# Changing a minibinder against a bacterial DUF86 domain-containing protein

The target is a DUF86 domain-containing protein from bacteria.

Target sequence: MSNRNDKLLLEDILEASSKILDYTVNMNLDSFFNDEKTKDAVARNFEIIGEASNRISESVKKKNQDIDWIRLRGFRNRIVHDYFGVDFTIVWSIIENNLEELNDKVKQILSNFK

Starting binder sequence: GREALEALQAEYKEVKAPNLAVQGVLKGRIVELFMQIEASKGKDDKLTAALYKELKETAKLLVAYMEIMDRYEYGIEMLQKEVAEEEAAANQ

Folding the sequences together gives this model.
Amino acid sequence: MSNRNDKLLLEDILEASSKILDYTVNMNLDSFFNDEKTKDAVARNFEIIGEASNRISESVKKKNQDIDWIRLRGFRNRIVHDYFGVDFTIVWSIIENNLEELNDKVKQILSNFK
Amino acid sequence: GREALEALQAEYKEVKAPNLAVQGVLKGRIVELFMQIEASKGKDDKLTAALYKELKETAKLLVAYMEIMDRYEYGIEMLQKEVAEEEAAANQ
Repeated sequence: MSNRNDKLLLEDILEASSKILDYTVNMNLDSFFNDEKTKDAVARNFEIIGEASNRISESVKKKNQDIDWIRLRGFRNRIVHDYFGVDFTIVWSIIENNLEELNDKVKQILSNFK
Repeated sequence: GREALEALQAEYKEVKAPNLAVQGVLKGRIVELFMQIEASKGKDDKLTAALYKELKETAKLLVAYMEIMDRYEYGIEMLQKEVAEEEAAANQ
């Protein structure tokens, strides 16, 4: 039987990452940096991803090692106090380079999850 | 066990200060790049594009340095849990 807690945590990660991708569609770094409401929403969803990924069982993590679970855990700490846009530049780098792939991989895991 | 935990903690202590120093340099460069972008934006499109490229590359490198520390901290946390379980079992 599948672990229902792990499924709910994966659904949280999927929802949060999907929201970030949706909120930032058609943005670039400049427009993102100047949009305080989007930055706040993204920061919240990054924290959700980090906390949820930290709570996922080792069994699920071992079965899905193509996801960098340690990286995801770190998301909860990427925005502490932005100084001259350093934290949000880091967040943008993650969105631009990693987030769509994460979203796709989580969808795949959930499609096979009982 | 405890020997593995202590070895990893010792390595972490050696790595932490130089890693944070590099992070500081990279963060400083990001701040400088933001200032340069604001000065060139709307005036020199080629320079602005080159500055954004460097900003993105600098951010990727900073993330890589931060992730090195994340991996040490995760490894230490996992070994701490393992040792705590071993010691709890030994007290029964």

All structures and outcomes here are computed predictions, and none has been measured in an experiment.

Variant 1. L62Y and E67R, both in the binder's second helix, score far below the starting design, which remains the baseline. In that design, binder Leu62 rests against target Ile90, and binder Glu67 forms a salt bridge with target Arg71. The model cannot place the variant reliably, so there are no new contacts to read. Tyrosine may crowd Ile90, and the new arginine may repel target Arg71, but the two effects cannot be separated.

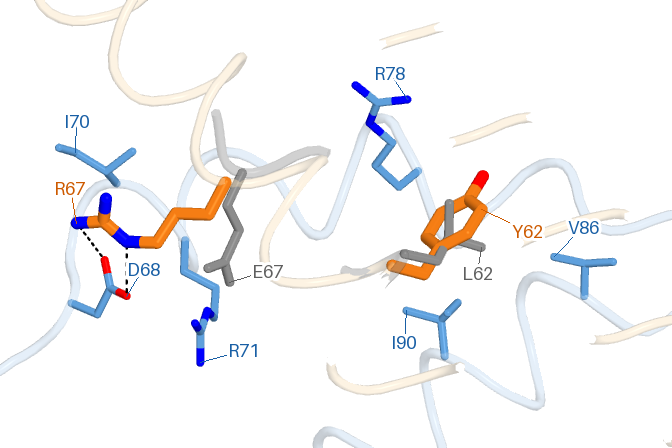
E67R and L62Y near target Asp68, Arg71 and Ile90, with old side chains in gray, new ones in orange and target residues in blue. The close-ups each come from a single predicted structure, whose polar contacts are dashed; the description keeps to bonds found in a majority of the models.

Variant 2. Q36K in the first helix and M66L in the second together rank higher and become the baseline. Position 36 has no lasting contact with the target either way, while Leu66 meets target Arg78 and Ile90 as methionine does. Nearby, binder Lys60 gains contact with target Asn97, and binder Val63 shifts from target Ile90 to Ile94. The less flexible leucine may settle this patch, although neither change is tested alone.

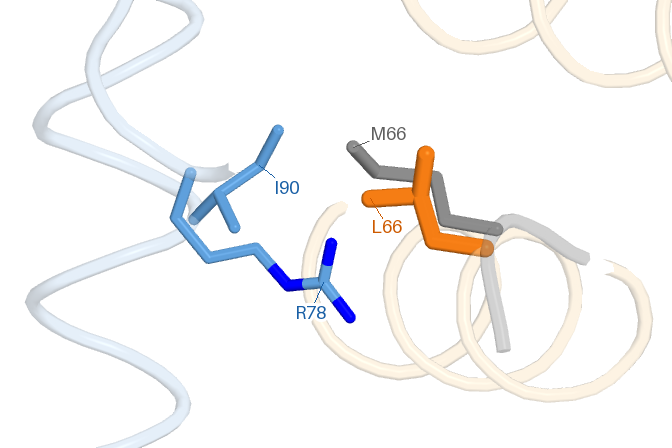
M66L beside target Arg78 and Ile90.

Variant 3. E67A is expected to reduce affinity and is not kept. Binder Glu67 has mixed surroundings, pairing with target Arg71 while lying close to the negative target Asp68. Alanine removes the like-charge encounter, but it also gives up the salt bridge and only grazes that arginine. The attraction appears to be worth more than the repulsion costs.

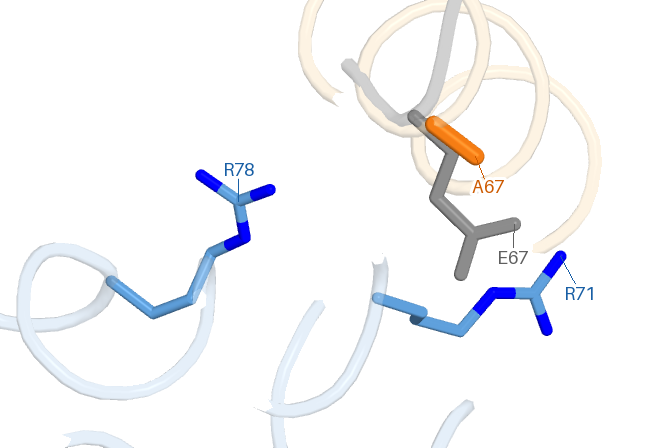
E67A with target Arg71 and Arg78.

Variant 4. V22I, in the first helix, scores about level with the baseline, which stays as it is. Neither valine nor isoleucine makes a consistent contact with the target from here, so the extra carbon presumably has nothing to add to the interface.

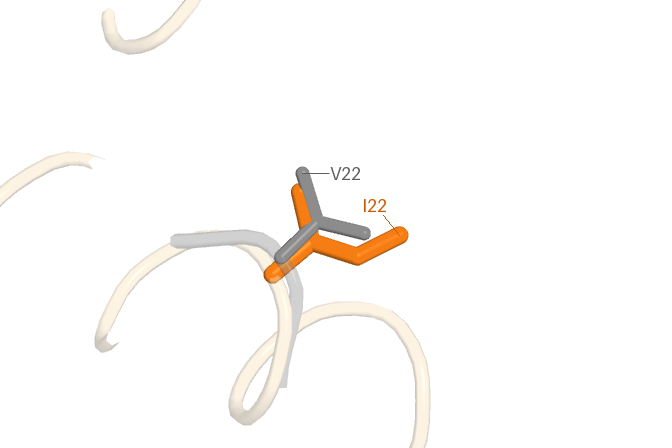
V22I, with no target residue near enough to draw.

Variant 5. With D70E in the second helix, the design ranks lower, so aspartate stays. Binder Asp70 forms a salt bridge with target Arg78, whereas the longer glutamate pairs with target Arg73. Binder Lys60 also loses its contact with target Asn97. Since the charge is unchanged, the result suggests that reach matters, with the shorter acid meeting the more useful partner.

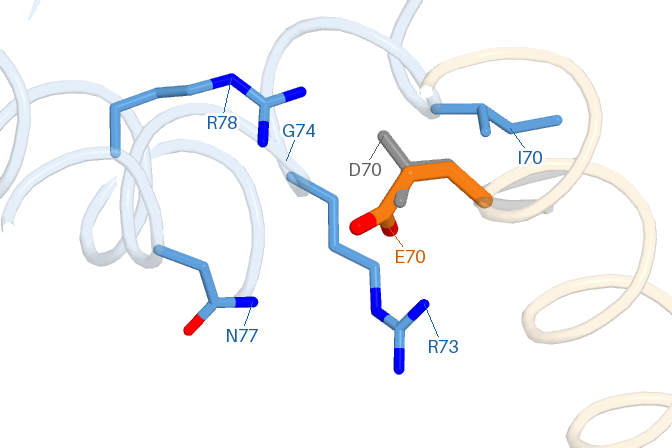
D70E among target Arg73, Asn77 and Arg78.

Variant 6. Combining K27L in the first helix with L55Y in the second makes the design much less likely to bind, by the model, and both are dropped. Leu27 still touches target Val86, and Tyr55 keeps target Leu29 and Thr89 while adding a hydrogen bond to the threonine. Binder Asp70 also gains one to target Asn77. However, binder Ile30, Val31 and Phe34 lose target Val86, Phe84 and Gly85, respectively. Either change may displace the first helix, at a cost the new hydrogen bonds do not seem to repay.

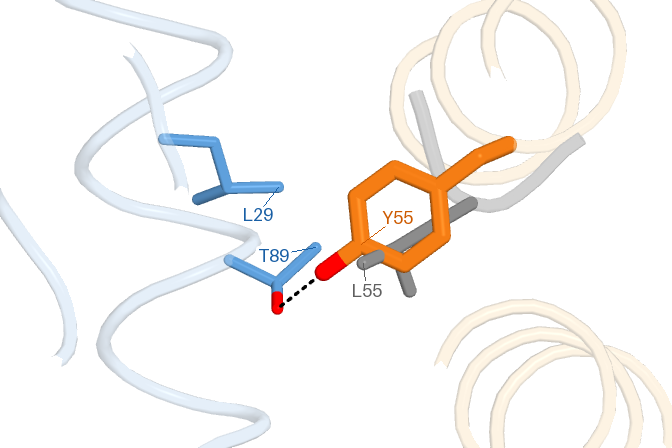
L55Y next to target Leu29 and Thr89.

Variant 7. A59V, in the second helix, scores below the baseline and is set aside. Alanine sits against target Thr89, and valine reaches target Ile90 as well, while binder Asp70 gains a hydrogen bond to target Asn77. In exchange, binder Ile30 and Leu55 both lose Thr89, and Leu55 loses target Leu29. A small residue at 59 probably lets its neighbours close in around the threonine, where a branched one holds them off.

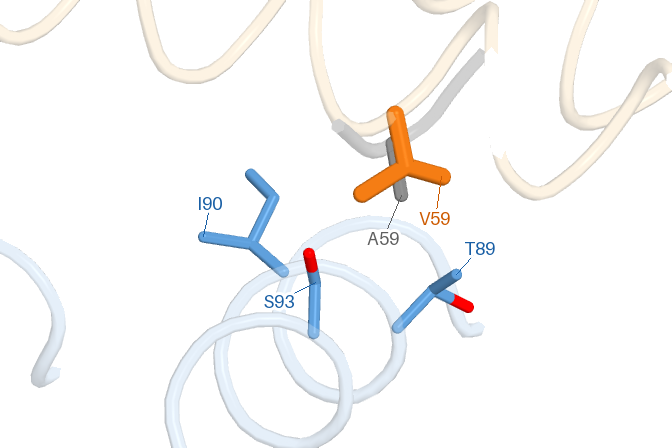
A59V facing target Thr89, Ile90 and Ser93.

Variant 8. F34R, in the first helix, is expected to enhance affinity and joins the baseline. Phenylalanine touches target Phe33, Gly85 and Thr89, while arginine keeps only Phe33 and forms no salt bridge. The contacts do not explain the gain. One possibility is that arginine suits a partly exposed site, since it can lie against an aromatic ring and still keep its charge in water.

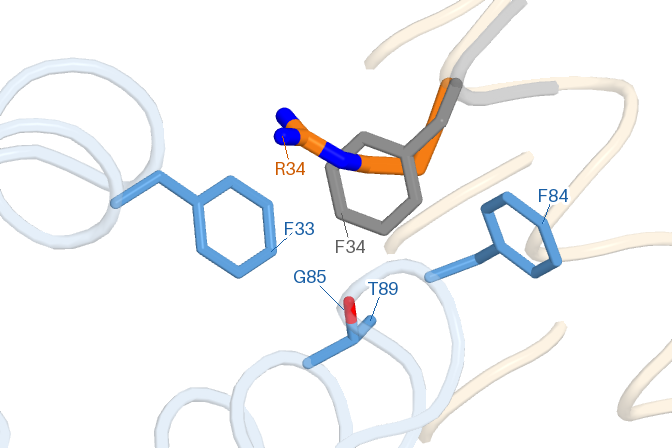
F34R with target Phe33, Phe84, Gly85 and Thr89.

Variant 9. I30L and D70N, one in each helix, rank far lower and are discarded. Binder Ile30 contacts target Val86 and Thr89, but leucine retains only Thr89. At binder position 70, the neutral asparagine trades the salt bridge with target Arg78 for a hydrogen bond to the backbone of target Ile70. As in variant 5, losing that bridge accompanies a poorer result, though here the lost packing may share the blame.

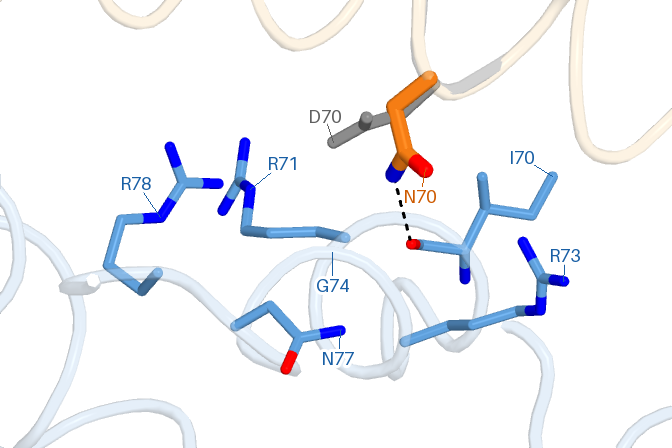
D70N among target Ile70, Arg73, Asn77 and Arg78.

Variant 10. V22T with M78Q leaves the ranking essentially unchanged, and neither is carried forward. Position 22 again has no regular partner on the target. In the second helix, binder Met78 lies against target Glu58, which glutamine only brushes. That contact seems to contribute little.

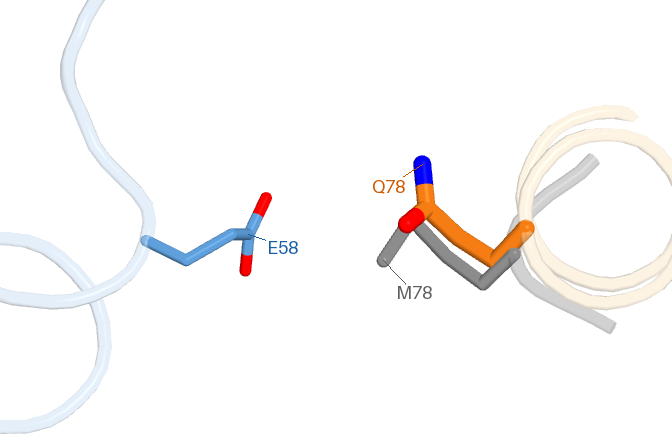
M78Q beside target Glu58.

Variant 11. E73K, in the second helix, scores about the same as the baseline and is not adopted. The change reverses a charge, but neither side chain holds a contact with the target, which probably explains why it makes so little difference.

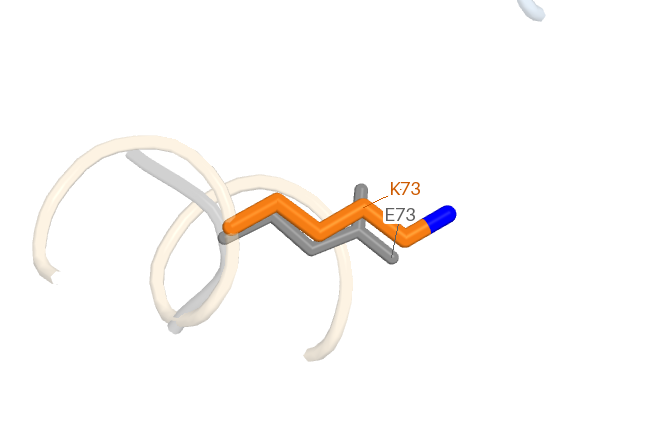
E73K, with no target residue within drawing distance.

Variant 12. R34F and L66M restore two starting residues and rank lower, so the baseline keeps Arg34 and Leu66. Binder Phe34 adds target Phe84 and Gly85 to the contact with Phe33, and Met66 keeps target Arg78 and Ile90. Binder Val31, Tyr52 and Val63 also gain target Tyr83, Asp30 and Ile90, respectively. More contact evidently does not guarantee a better prediction. The result agrees with variant 8 on arginine, but leaves the separate effect of position 66 unresolved.

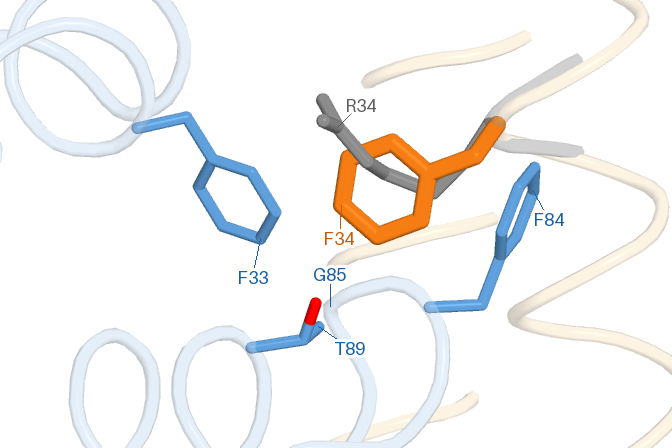
R34F with target Phe33, Phe84, Gly85 and Thr89.

Variant 13. A64P and E73K, both in the second helix, score above the baseline and are carried forward together. Neither position engages the target consistently, before or after. Elsewhere, binder Tyr52, Leu55 and Lys56 gain packing against target Asp30, Phe33 and Leu29, respectively. Binder Glu38 no longer lies near the like-charged Asp30, and binder Leu66 loses target Arg78. Because E73K alone is neutral, the gain points to proline, by itself or with the lysine. Proline usually disrupts helices, but here a bend may seat this one better.

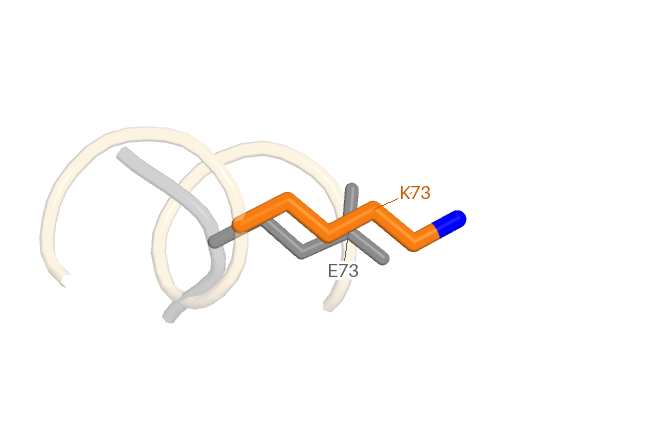
E73K on the binder, with no target residue close enough to show.

Variant 14. A59L and L62I, in the second helix, are expected to reduce affinity sharply, and the baseline stands. Ile62 keeps leucine's contact with target Ile90. Leu59 extends beyond alanine's partner, target Thr89, to Ile90 and Ser93, and binder Arg34 also gains Thr89. But binder Tyr52 and Leu55 lose target Leu29, Tyr52 loses its packing against target Asp30, and binder Glu38 again approaches that acid. The resemblance to variant 7 suggests that bulk at 59 props the interface open, although L62I may contribute.

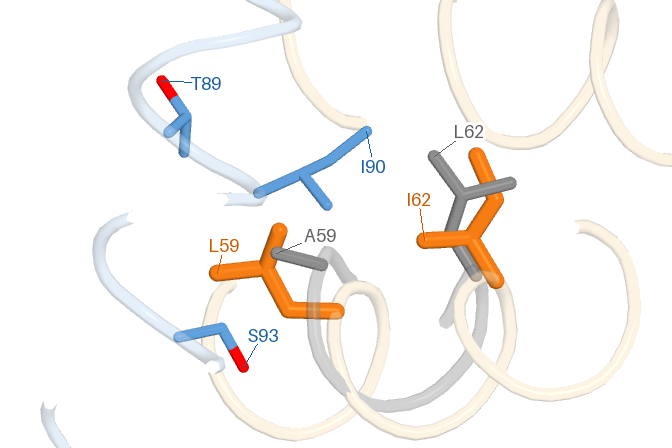
A59L and L62I facing target Thr89, Ile90 and Ser93.

Variant 15. With Y52H and K56Y, early in the second helix, the design ranks far lower, and neither is kept. Histidine preserves tyrosine's hydrogen bond to target Asp30 but not its packing against target Leu29, Asp30 and Phe33. Tyr56 hydrogen-bonds to target Asn97, giving up lysine's contact with Leu29 and salt bridge with target Glu96. Binder Lys41 loses its bridge to Asp30, binder Leu55 and Lys60 lose Phe33 and Asn97, and the Arg71 residues of the two chains draw close. Binder Leu66 regains target Arg78, apparently too little to offset such widespread losses.

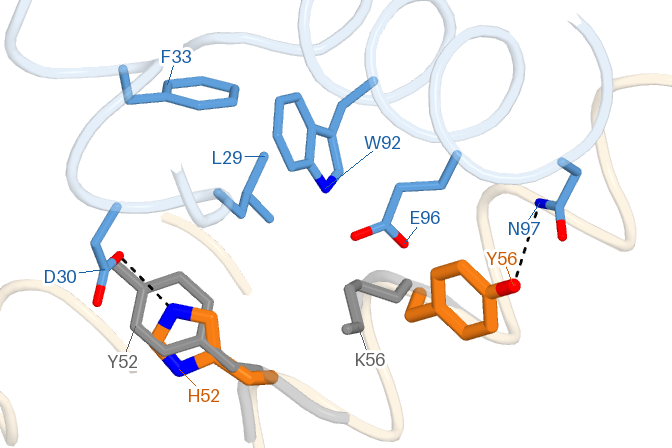
K56Y and Y52H with target Leu29, Asp30, Phe33, Glu96 and Asn97.

Variant 16. K60P and V63I, in the second helix, make binding less likely, by the model, and are left out. Binder Lys60 rests against target Asn97, whereas proline only skims Asn97 and Ser93. Position 63 stays in marginal contact with target Ile90, Ser93 and Ile94. Binder Lys56 loses target Leu29, and binder Arg71 loses target Ile70. A proline here may distort the helix less helpfully than one at 64, but its effect is not isolated.

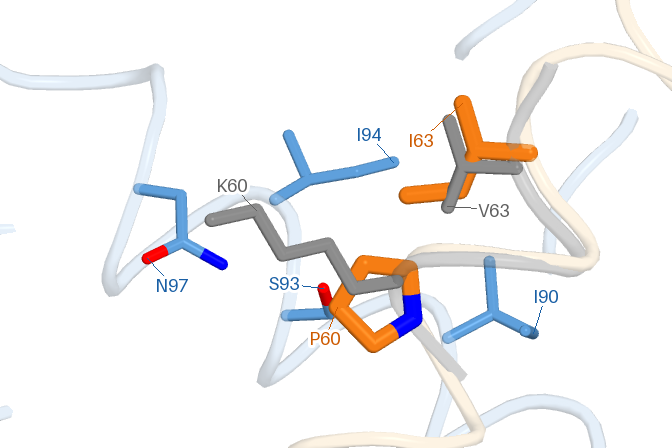
V63I and K60P near target Ile90, Ser93, Ile94 and Asn97.

The best design overall is variant 13, which carries F34R, Q36K, A64P, M66L and E73K. It ranks far above the start, and its interface is predicted with confidence.

Final binder sequence: GREALEALQAEYKEVKAPNLAVQGVLKGRIVELRMKIEASKGKDDKLTAALYKELKETAKLLVPYLEIMDRYKYGIEMLQKEVAEEEAAANQ

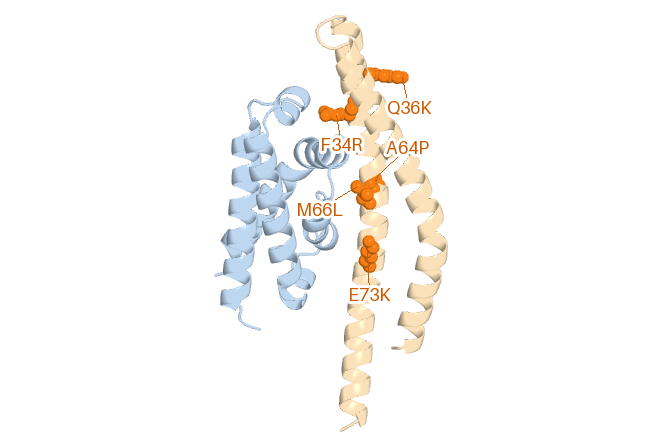
The whole final complex, with the target in pale blue, the binder in pale orange and the side chains that differ from the start as orange spheres.

Against this target, the predictions favor two helices with a closely fitted, largely nonpolar centre. On the first, binder Lys27, Ile30, Val31 and Met35 cover target Tyr83, Phe84, Val86 and Thr89, and arginine is preferred to phenylalanine at 34, beside target Phe33. On the second, binder Leu55, Leu62 and Leu66 supply aliphatic packing against target Leu29, Phe33, Thr89 and Ile90, with a small alanine at 59. Proline at 64, tested alongside Lys73, appears to help indirectly.

Around that centre, the predictions favor an aromatic hydrogen-bond donor at binder position 52, where tyrosine meets target Leu29, Asp30 and Phe33, and charges matched in both sign and reach. Binder Lys41, Lys56 and Arg71 pair with target Asp30, Glu96 and Asp68, while binder Glu67, Asp70 and Glu77 pair with target Arg71, Arg78 and Arg73. The model disfavors enlarging position 59, removing the acid at 67 and lengthening the one at 70. Paired changes also caution against replacing Tyr52 and Lys56 together, or gaining a local contact at the expense of the packing around it.